# Fitting a nanobody to a MafI family immunity protein

How can a binder cover greasy side chains while satisfying the charged and polar groups beside them? This site on a bacterial MafI family immunity protein mixes all three across helices and loops, and any polar group stripped of water needs a new partner.

Target sequence: MTLATDIYAIISKIEKLHFEDPKVYDYWDDLAQVLSADEKATIQFLSRSEDKEIIDHICSVFDDVAYNLNSHEFILCIESLQTKFPDLLLAPMIEAAREAINLDEDES

Starting nanobody (VHH): EVKLVESGGGLVQPGGSLRLSCAASGSISRILSMGWYRQTPGKQRDLVADINLAGDTIYGDSVKGRFTISRDNTKNTVYLQMNSLKPEDTAVYYCYGFFSRGLDYWGQGTQVTVSS

Predicted starting complex, target first:
């Protein structure tokens, strides 16, 4: 199964939820986990995506993925998505992602 | 800033019809679900209708078969067609939208009055 296939499967479950269904948090956690498994694969997927609907779903977990990856390269990637999709509300999610990383020059 | 703007309320006779609209404006992400609650004075808000991104609908028991919810995702707009209106449908109708993690919004409400 490709990374894209896993992402789409989770998003399909999210799209079937109604207001106040707490399962949305479980599915967002699943999405964050899949996107945190392989930084290079995640950055490639995001940078190549032409589907703003997929990016719109993923932005909900930018902060979780940023926390897990702790990567400046991930931040640069999601910042570029705002330029690519100017009609999406990404700015608050990108800011939360910036605040979630703790770049340490002495990797522990 | 995101705003939900309701329109279409008003005074109507029993048996009549109204169509409510709710448009989301501002810079917004995809809306996961949209819908309507209504409230009469002294009571809690009751679910009227909800529609998710997949197009699946839920209706309150008292409006099933009479009301139809739909949405236009390209306009971030939800519609409520209200047919066979009854005096018991008199309420303030609130639009809502569930946008993303931690972001849900409510309209200011529109009055629907069903009276002869």
């Amino acid at each position: 199964m490709t990374l894209a296939t896993d992402i789409y499967a989770i998003i399909s479950k999210i799209e079937k939820l109604h207001f106040e269904d707490p399962k949305v948090y479980d599915y967002w956690d699943d999405l964050a986990q899949v996107l945190s498994a392989d930084e290079k694969a995640t950055i490639q997927f995001l940078s190549r995506s032409e589907d703003k609907e997929i990016i719109d779903h993923i932005c909900s977990v930018f902060d979780d993925v940023a926390y897990n990856l702790n990567s400046h390269e991930f931040i640069l990637c999601i910042e570029s998505l705002q330029t690519k999709f100017p009609d999406l509300l990404l700015a608050p999610m990108i800011e939360a992602a910036r605040e979630a990383i703790n770049l340490d020059e002495d990797e522990s | 800033e995101v705003k939900l703007v309701e329109s279409g309320g008003g005074l109507v006779q029993p048996g009549g019809s109204l169509r409510l609209s709710c448009a989301a404006s501002g810079s917004i992400s995809r809306i996961l679900s949209m819908g309507w609650y209504r409230q009469t004075p002294g009571k809690q808000r009751d679910l009227v209708a909800d529609i998710n991104l997949a197009g699946d609908t839920i209706y309150g028991d008292s409006v099933k078969g009479r009301f139809t919810i739909s949405r236009d995702n390209t306009k971030n707009t939800v519609y409520l067609q209200m047919n066979s209106l009854k005096p018991e449908d008199t309420a303030v109708y609130y639009c809502y939208g569930f946008f993303s993690r931690g972001l849900d919004y409510w309209g200011q409400g529109t009055q629907v009055t069903v009276s002869s």

All structures and effects on binding here are computed, not measured. Numbering is sequential along each chain, not by an antibody scheme. Each round edits the incumbent, the best design so far, in one of its binding loops (CDR1, CDR2 or CDR3).

## Asp104 to Thr

Does Asp104 to Thr compromise binding? It doesn't; it strengthens predicted binding and is carried forward.

The starting design has no reliable placement on the target, whereas the variant settles with Thr104, in CDR3, against target Phe19. Removing a charge beside that aromatic ring plausibly helps.

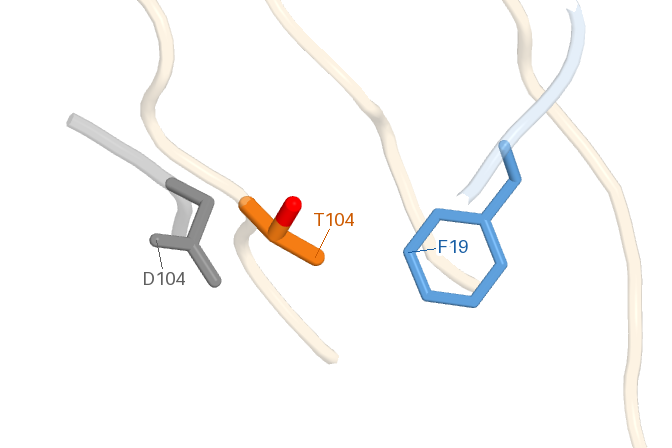
Asp104 to Thr beside target Phe19, with the old side chain gray, the new one orange and target residues blue. Dashes in these pictures mark polar contacts in a single prediction; a bond that most other predictions lack is treated as absent in the text.

## Asn52 to Arg

How does Asn52 to Arg compare with the incumbent? Its predicted affinity falls far short.

Asn52, in CDR2, touches target Lys16 and His18, hydrogen bonding to His18 and the Lys16 backbone. With arginine, no dependable complex emerges, perhaps because the long side chain lacks room.

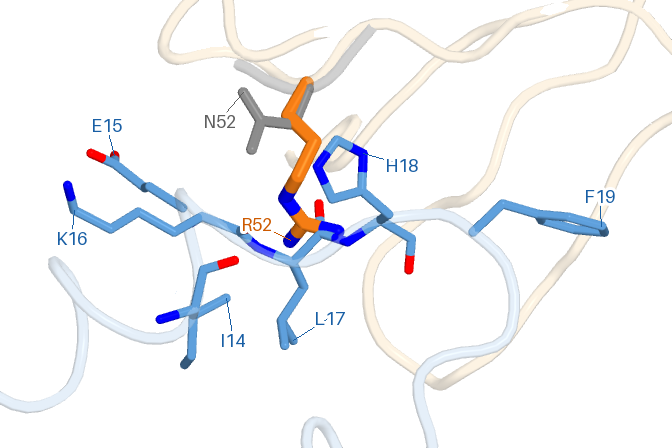
Asn52 to Arg, overlaid on the earlier pose, with target Ile14 through Phe19.

## Asn52 to Trp

Does Asn52 to Trp make a better binder? No, it is predicted to make a far worse one.

Asparagine's hydrogen bonds to the target give way to an uncertain placement. A rigid indole probably cannot fit so close to the target backbone.

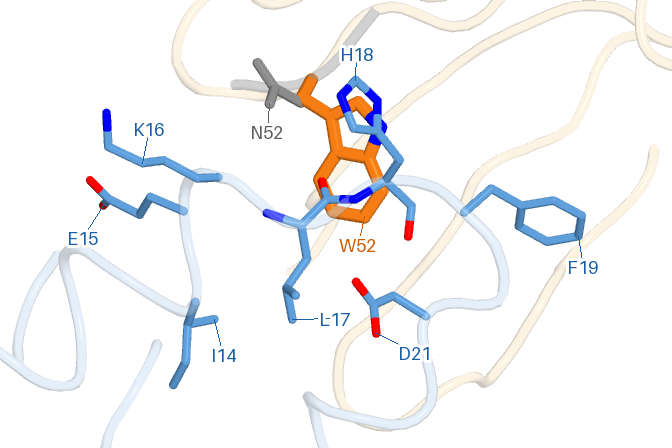
Asn52 to Trp, overlaid on the earlier pose, with target Ile14 through Phe19 and Asp21.

## Asn52 to Ser

What does Asn52 to Ser do to affinity? It leaves the prediction about level, so Asn52 stays.

Serine still touches target Lys16 but bonds to the backbone of target Glu15, as binder Ala54 now does too. Binder Arg30 gains contact with target His57 but loses its salt bridge to Glu15, and binder Arg101 loses a bond to the target's Leu89 backbone. Gains and losses appear to cancel.

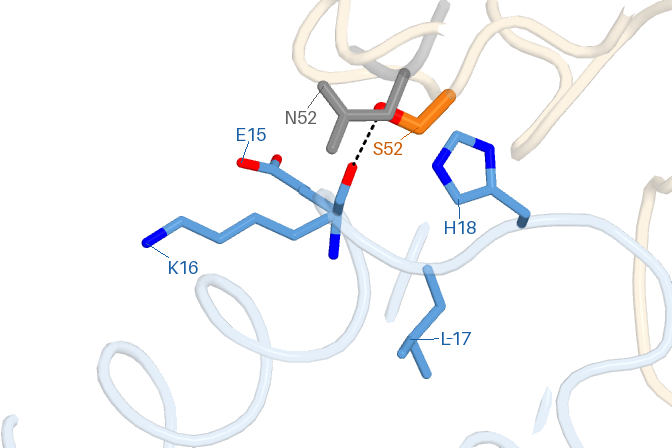
Asn52 to Ser with target Glu15 through His18.

## Ile58 to Leu

Does Ile58 to Leu make a weaker binder? No, modelled binding is essentially unchanged, and Ile58 remains.

Both isomers rest against target His18 from CDR2, so their branching seems unimportant. Binder Asn52 loses its hydrogen bond to His18 without evident cost.

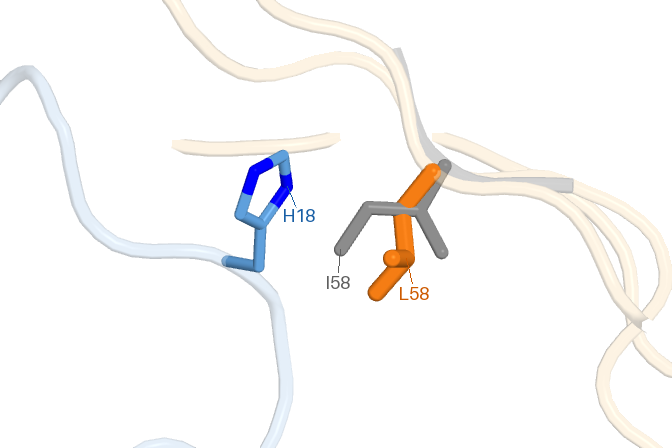
Ile58 to Leu beside target His18.

## Thr104 to Val

Is Thr104 to Val an improvement? No, predicted binding is on par, and Thr104 stays.

Similarly shaped valine also lies against target Phe19, while binder Phe98 adds contact with target His18. Threonine's hydroxyl therefore looks dispensable.

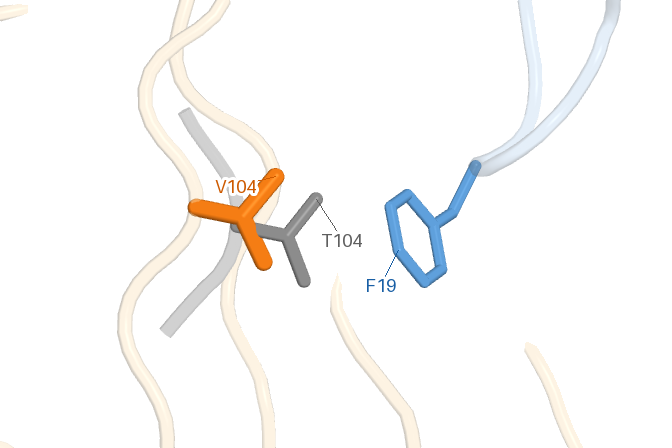
Thr104 to Val beside target Phe19.

## Asn52 to Met

Does Asn52 to Met compromise binding? Yes, predicted binding suffers severely.

The nanobody no longer has a convincing placement. Methionine is flexible, but probably too long, and it cannot reproduce asparagine's hydrogen bonds to the target.

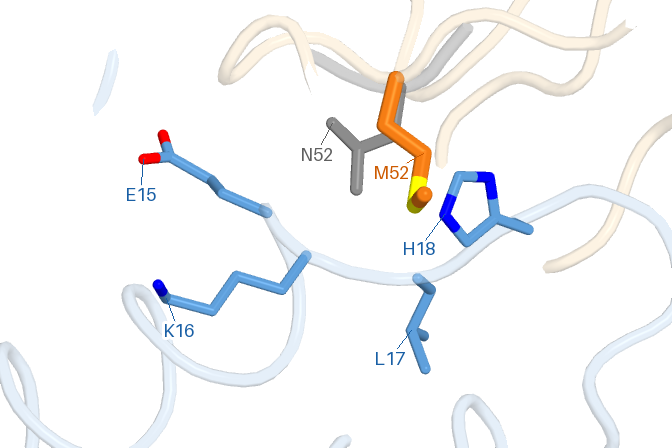
Asn52 to Met, overlaid on the earlier pose, with target Glu15 through His18.

## Asn52 to Leu

How does Asn52 to Leu measure up to the incumbent? It falls far below in computed affinity.

Leucine is near asparagine in size, yet the complex again becomes uncertain. This suggests that the position needs hydrogen bonding as well as compactness.

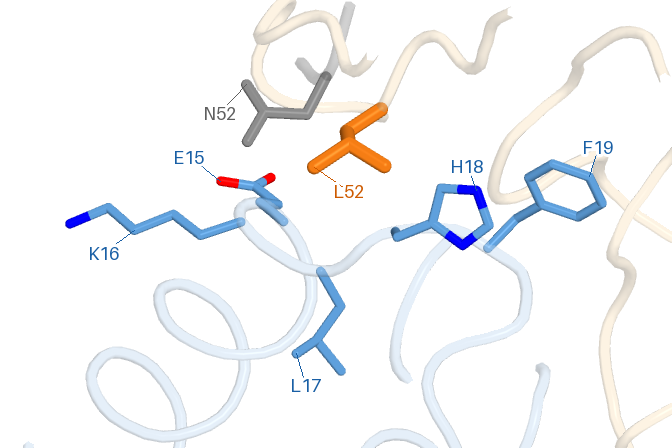
Asn52 to Leu with target Glu15 through Phe19.

## Phe98 to Asn

Does Phe98 to Asn make a better binder? No, the prediction is for a worse one.

Phe98, in CDR3, nestles against target Phe19 and Val24. Asparagine leaves the placement in doubt, presumably because a small amide covers this hydrophobic patch poorly.

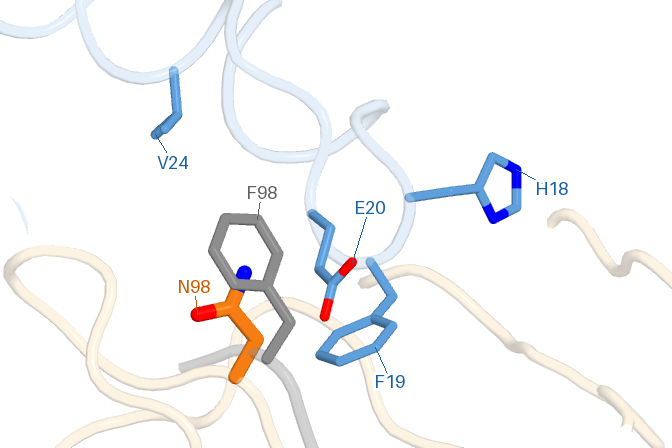
Phe98 to Asn with target His18, Phe19, Glu20 and Val24.

## Arg30 to Ile

What does Arg30 to Ile do to affinity? It raises predicted affinity, making this variant the incumbent.

Arg30, in CDR1, forms salt bridges with target Glu15 and Glu53. Isoleucine gives these up and lies against target Glu53, Asp56 and His57, keeping its backbone bond to Asp56, which binder Ser29 now also bonds to. Close packing may be worth more here than salt bridges that compete with water.

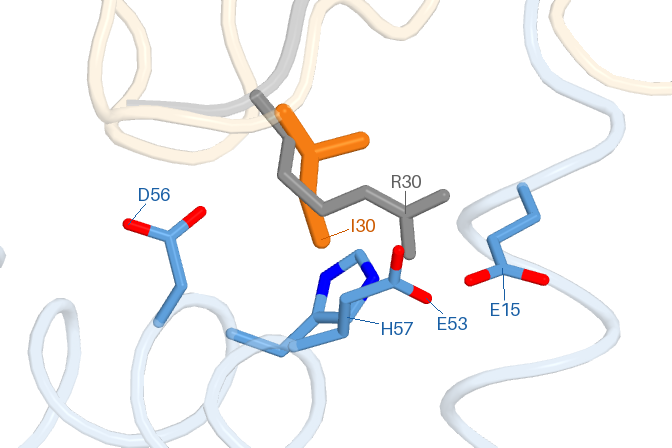
Arg30 to Ile with target Glu15, Glu53, Asp56 and His57.

## Asp50 to Glu

Does Asp50 to Glu make a weaker binder? Yes, binding is expected to weaken.

Glutamate keeps this CDR2 position's hydrogen bond to target His18 and also reaches target Phe19, bonding to its backbone. However, binder Ser33 loses contact with His18, and binder Ser29 its bond to target Asp56. The extra methylene may disturb the surrounding fit.

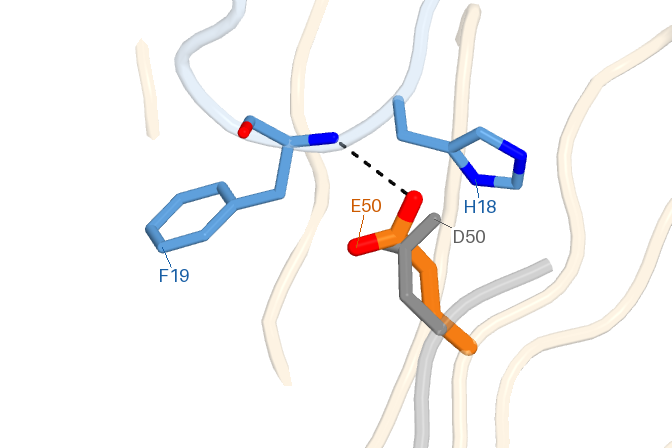
Asp50 to Glu with target His18 and Phe19.

## Asn52 to Ser, alongside Ile30

Is Asn52 to Ser an improvement over the present incumbent? Yes, predicted binding improves, and the edit is kept.

Serine again trades bonds with target Lys16 and His18 for one to the target's Glu15 backbone. Binder Leu53 and Ala54 both gain backbone-to-backbone bonds with Glu15, though binder Ser29 releases target Asp56. This time there is no Arg30 salt bridge to lose, which may explain why the same edit fares differently.

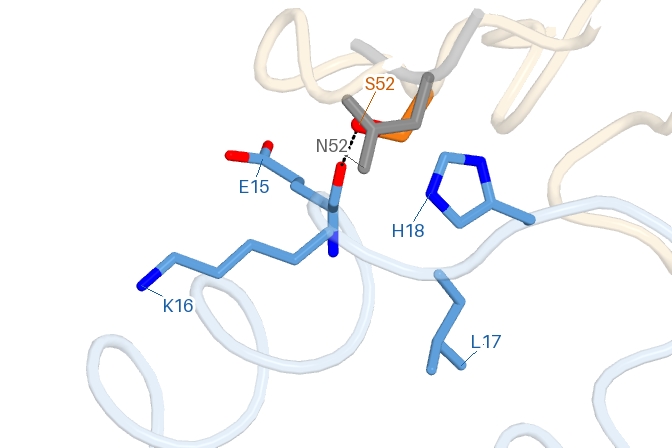
Asn52 to Ser with target Glu15 through His18.

## Ser100 to Thr

Does Ser100 to Thr compromise binding? No, it strengthens modelled binding and joins the incumbent.

This CDR3 residue keeps its hydrogen bond to target Asp56 and takes over contact with target His57 from binder Ile30. Its backbone bond to target Ser60 passes to binder Arg101. The added methyl seems to supply packing without sacrificing the hydroxyl.

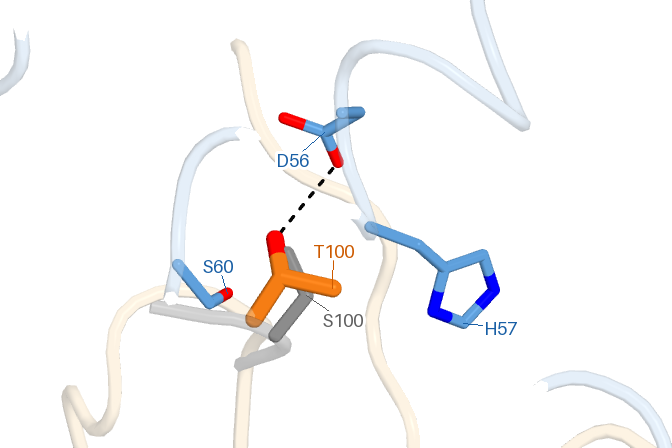
Ser100 to Thr with target Asp56, His57 and Ser60.

## Leu32 to Lys

How does Leu32 to Lys compare with the incumbent? It trails far behind in predicted affinity.

Leu32, in CDR1, makes hydrophobic contact with target Ile14. Lysine yields no trustworthy arrangement, probably because burying a charge there is costly.

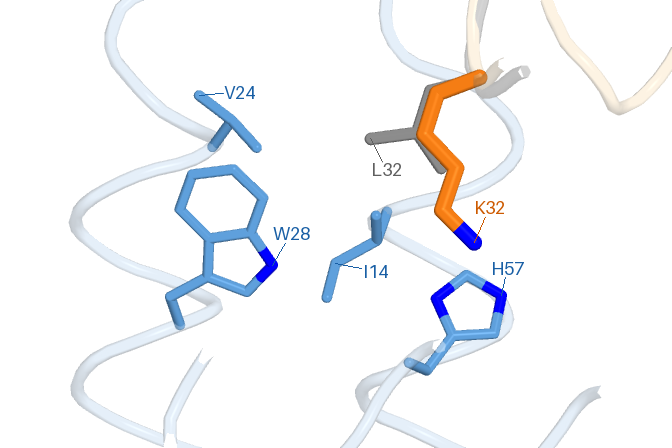
Leu32 to Lys, overlaid on the earlier pose, with target Ile14, Val24, Trp28 and His57.

## Ser52 to Asn

Does Ser52 to Asn make a better binder? No, the reversal is predicted to bind worse.

Asparagine bonds to the target backbone at Lys16 instead of Glu15. Binder Leu53 loses its bond to Glu15, binder Ala54 its contact with Lys16, and binder Asp50 a bond it has acquired to the target's Phe19 backbone. Serine apparently lets the whole loop seat better.

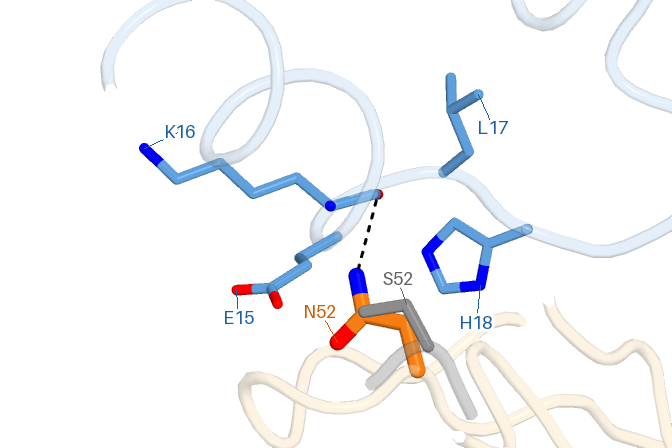
Ser52 to Asn with target Glu15 through His18.

## Leu53 to Arg

What does Leu53 to Arg do to affinity? It raises computed affinity and is carried forward.

Arginine preserves this CDR2 position's packing and backbone bond with target Glu15, and adds salt bridges to target Glu15 and Glu53, the pair once engaged by binder Arg30. Matching those charges seems to outweigh a lost hydrogen bond between binder Tyr37 and target Glu20.

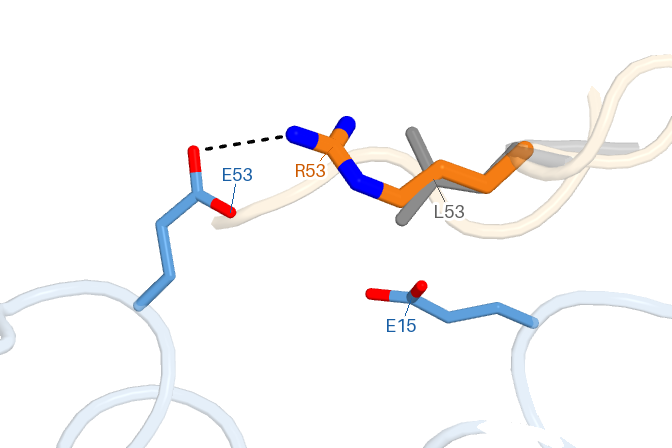
Leu53 to Arg with target Glu15 and Glu53.

## Ile30 to His

Does Ile30 to His make a weaker binder? Yes, predicted binding is weaker.

In this incumbent, Ile30 again touches target His57 as well as Glu53 and Asp56. Histidine adds a hydrogen bond to Asp56 but loses His57, suggesting that nonpolar fit matters more here than another polar link.

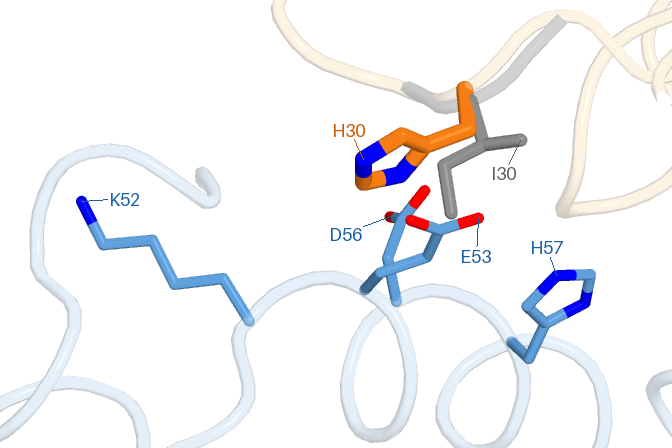
Ile30 to His with target Lys52, Glu53, Asp56 and His57.

## Leu32 to Glu

Is Leu32 to Glu an improvement? No, it is a large step backward in predicted binding.

Glutamate leaves target Ile14 and finds no lasting partner. The nanobody shifts, separating its Ile28 from target Leu89 and its Thr100 from target Asp56 and His57. Both charges fare badly here, which points to a need for hydrophobicity.

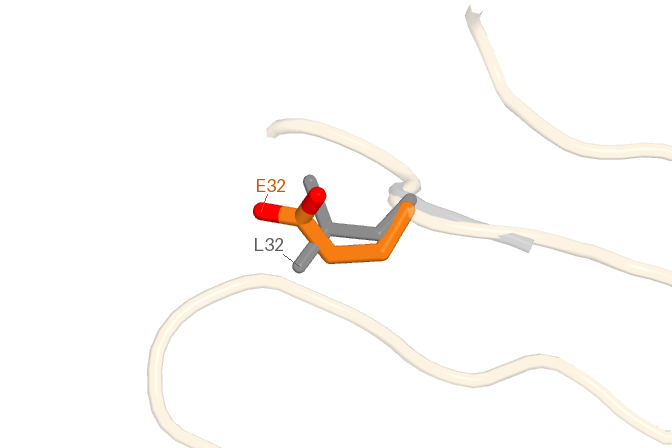
Leu32 to Glu, with the old binder overlaid on the new pose and no target residue near enough to draw.

## Ser52 to Tyr

Does Ser52 to Tyr compromise binding? Yes, modelled binding is badly compromised.

Serine's bond to the target's Glu15 backbone gives way to an unresolved placement. Tyrosine also has a hydroxyl, but its ring is probably too bulky.

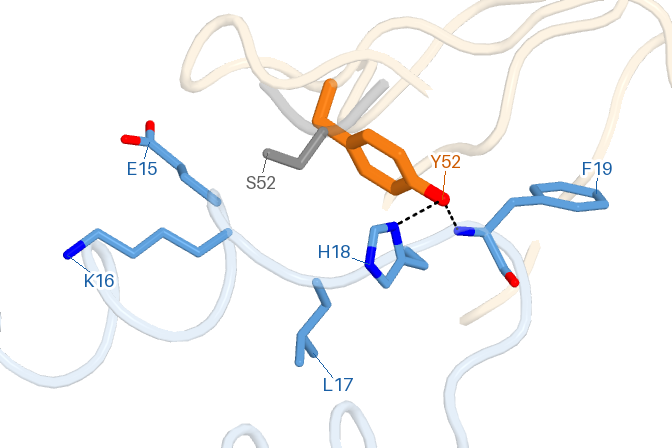
Ser52 to Tyr with target Glu15 through Phe19.

## What this target wants from a binder

The best design carries Arg30 to Ile, Asn52 to Ser, Leu53 to Arg, Ser100 to Thr and Asp104 to Thr. It is predicted to bind far better than the start, with a confidently modelled interface.

Final sequence: EVKLVESGGGLVQPGGSLRLSCAASGSISIILSMGWYRQTPGKQRDLVADISRAGDTIYGDSVKGRFTISRDNTKNTVYLQMNSLKPEDTAVYYCYGFFTRGLTYWGQGTQVTVSS

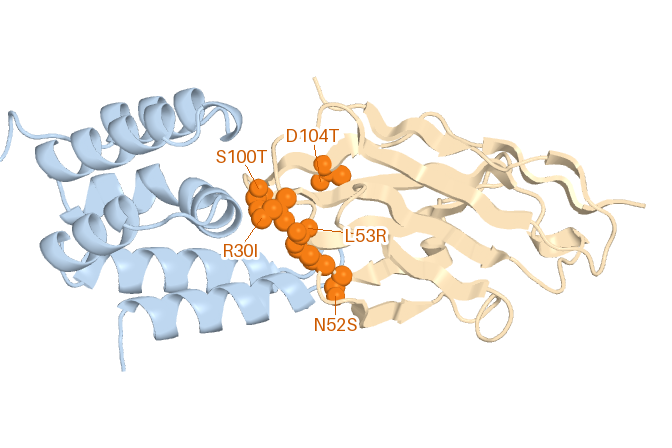
The final complex, with the target pale blue, the binder pale orange and side chains that differ from the start as orange spheres.

The predictions favor an uncharged, largely aromatic surround for target Phe19, supplied by binder Ser33, Tyr37, Tyr96, Phe98, Thr104 and Trp106, with valine serving equally at 104. Binder Phe98 also covers target Val24 and Trp28, while hydrophobic binder Leu32 meets target Ile14.

Along target Glu15 to Phe19, they favor a close-fitting CDR2: short, acidic Asp50, small, polar Ser52, isoleucine or leucine at 58, and positive Arg53 to pair with target Glu15 and Glu53. Around target Asp56 and His57, they favor the binder's branched Ile30 and Thr100. Binder Arg101 forms a salt bridge with Asp56, and binder Ile28 touches target Leu88 and Leu89, though neither position is tested.

The predictions disfavor charge at binder position 32, bulky or nonpolar side chains at 52, glutamate at 50, asparagine at 98, aspartate at 104, and arginine or histidine at 30.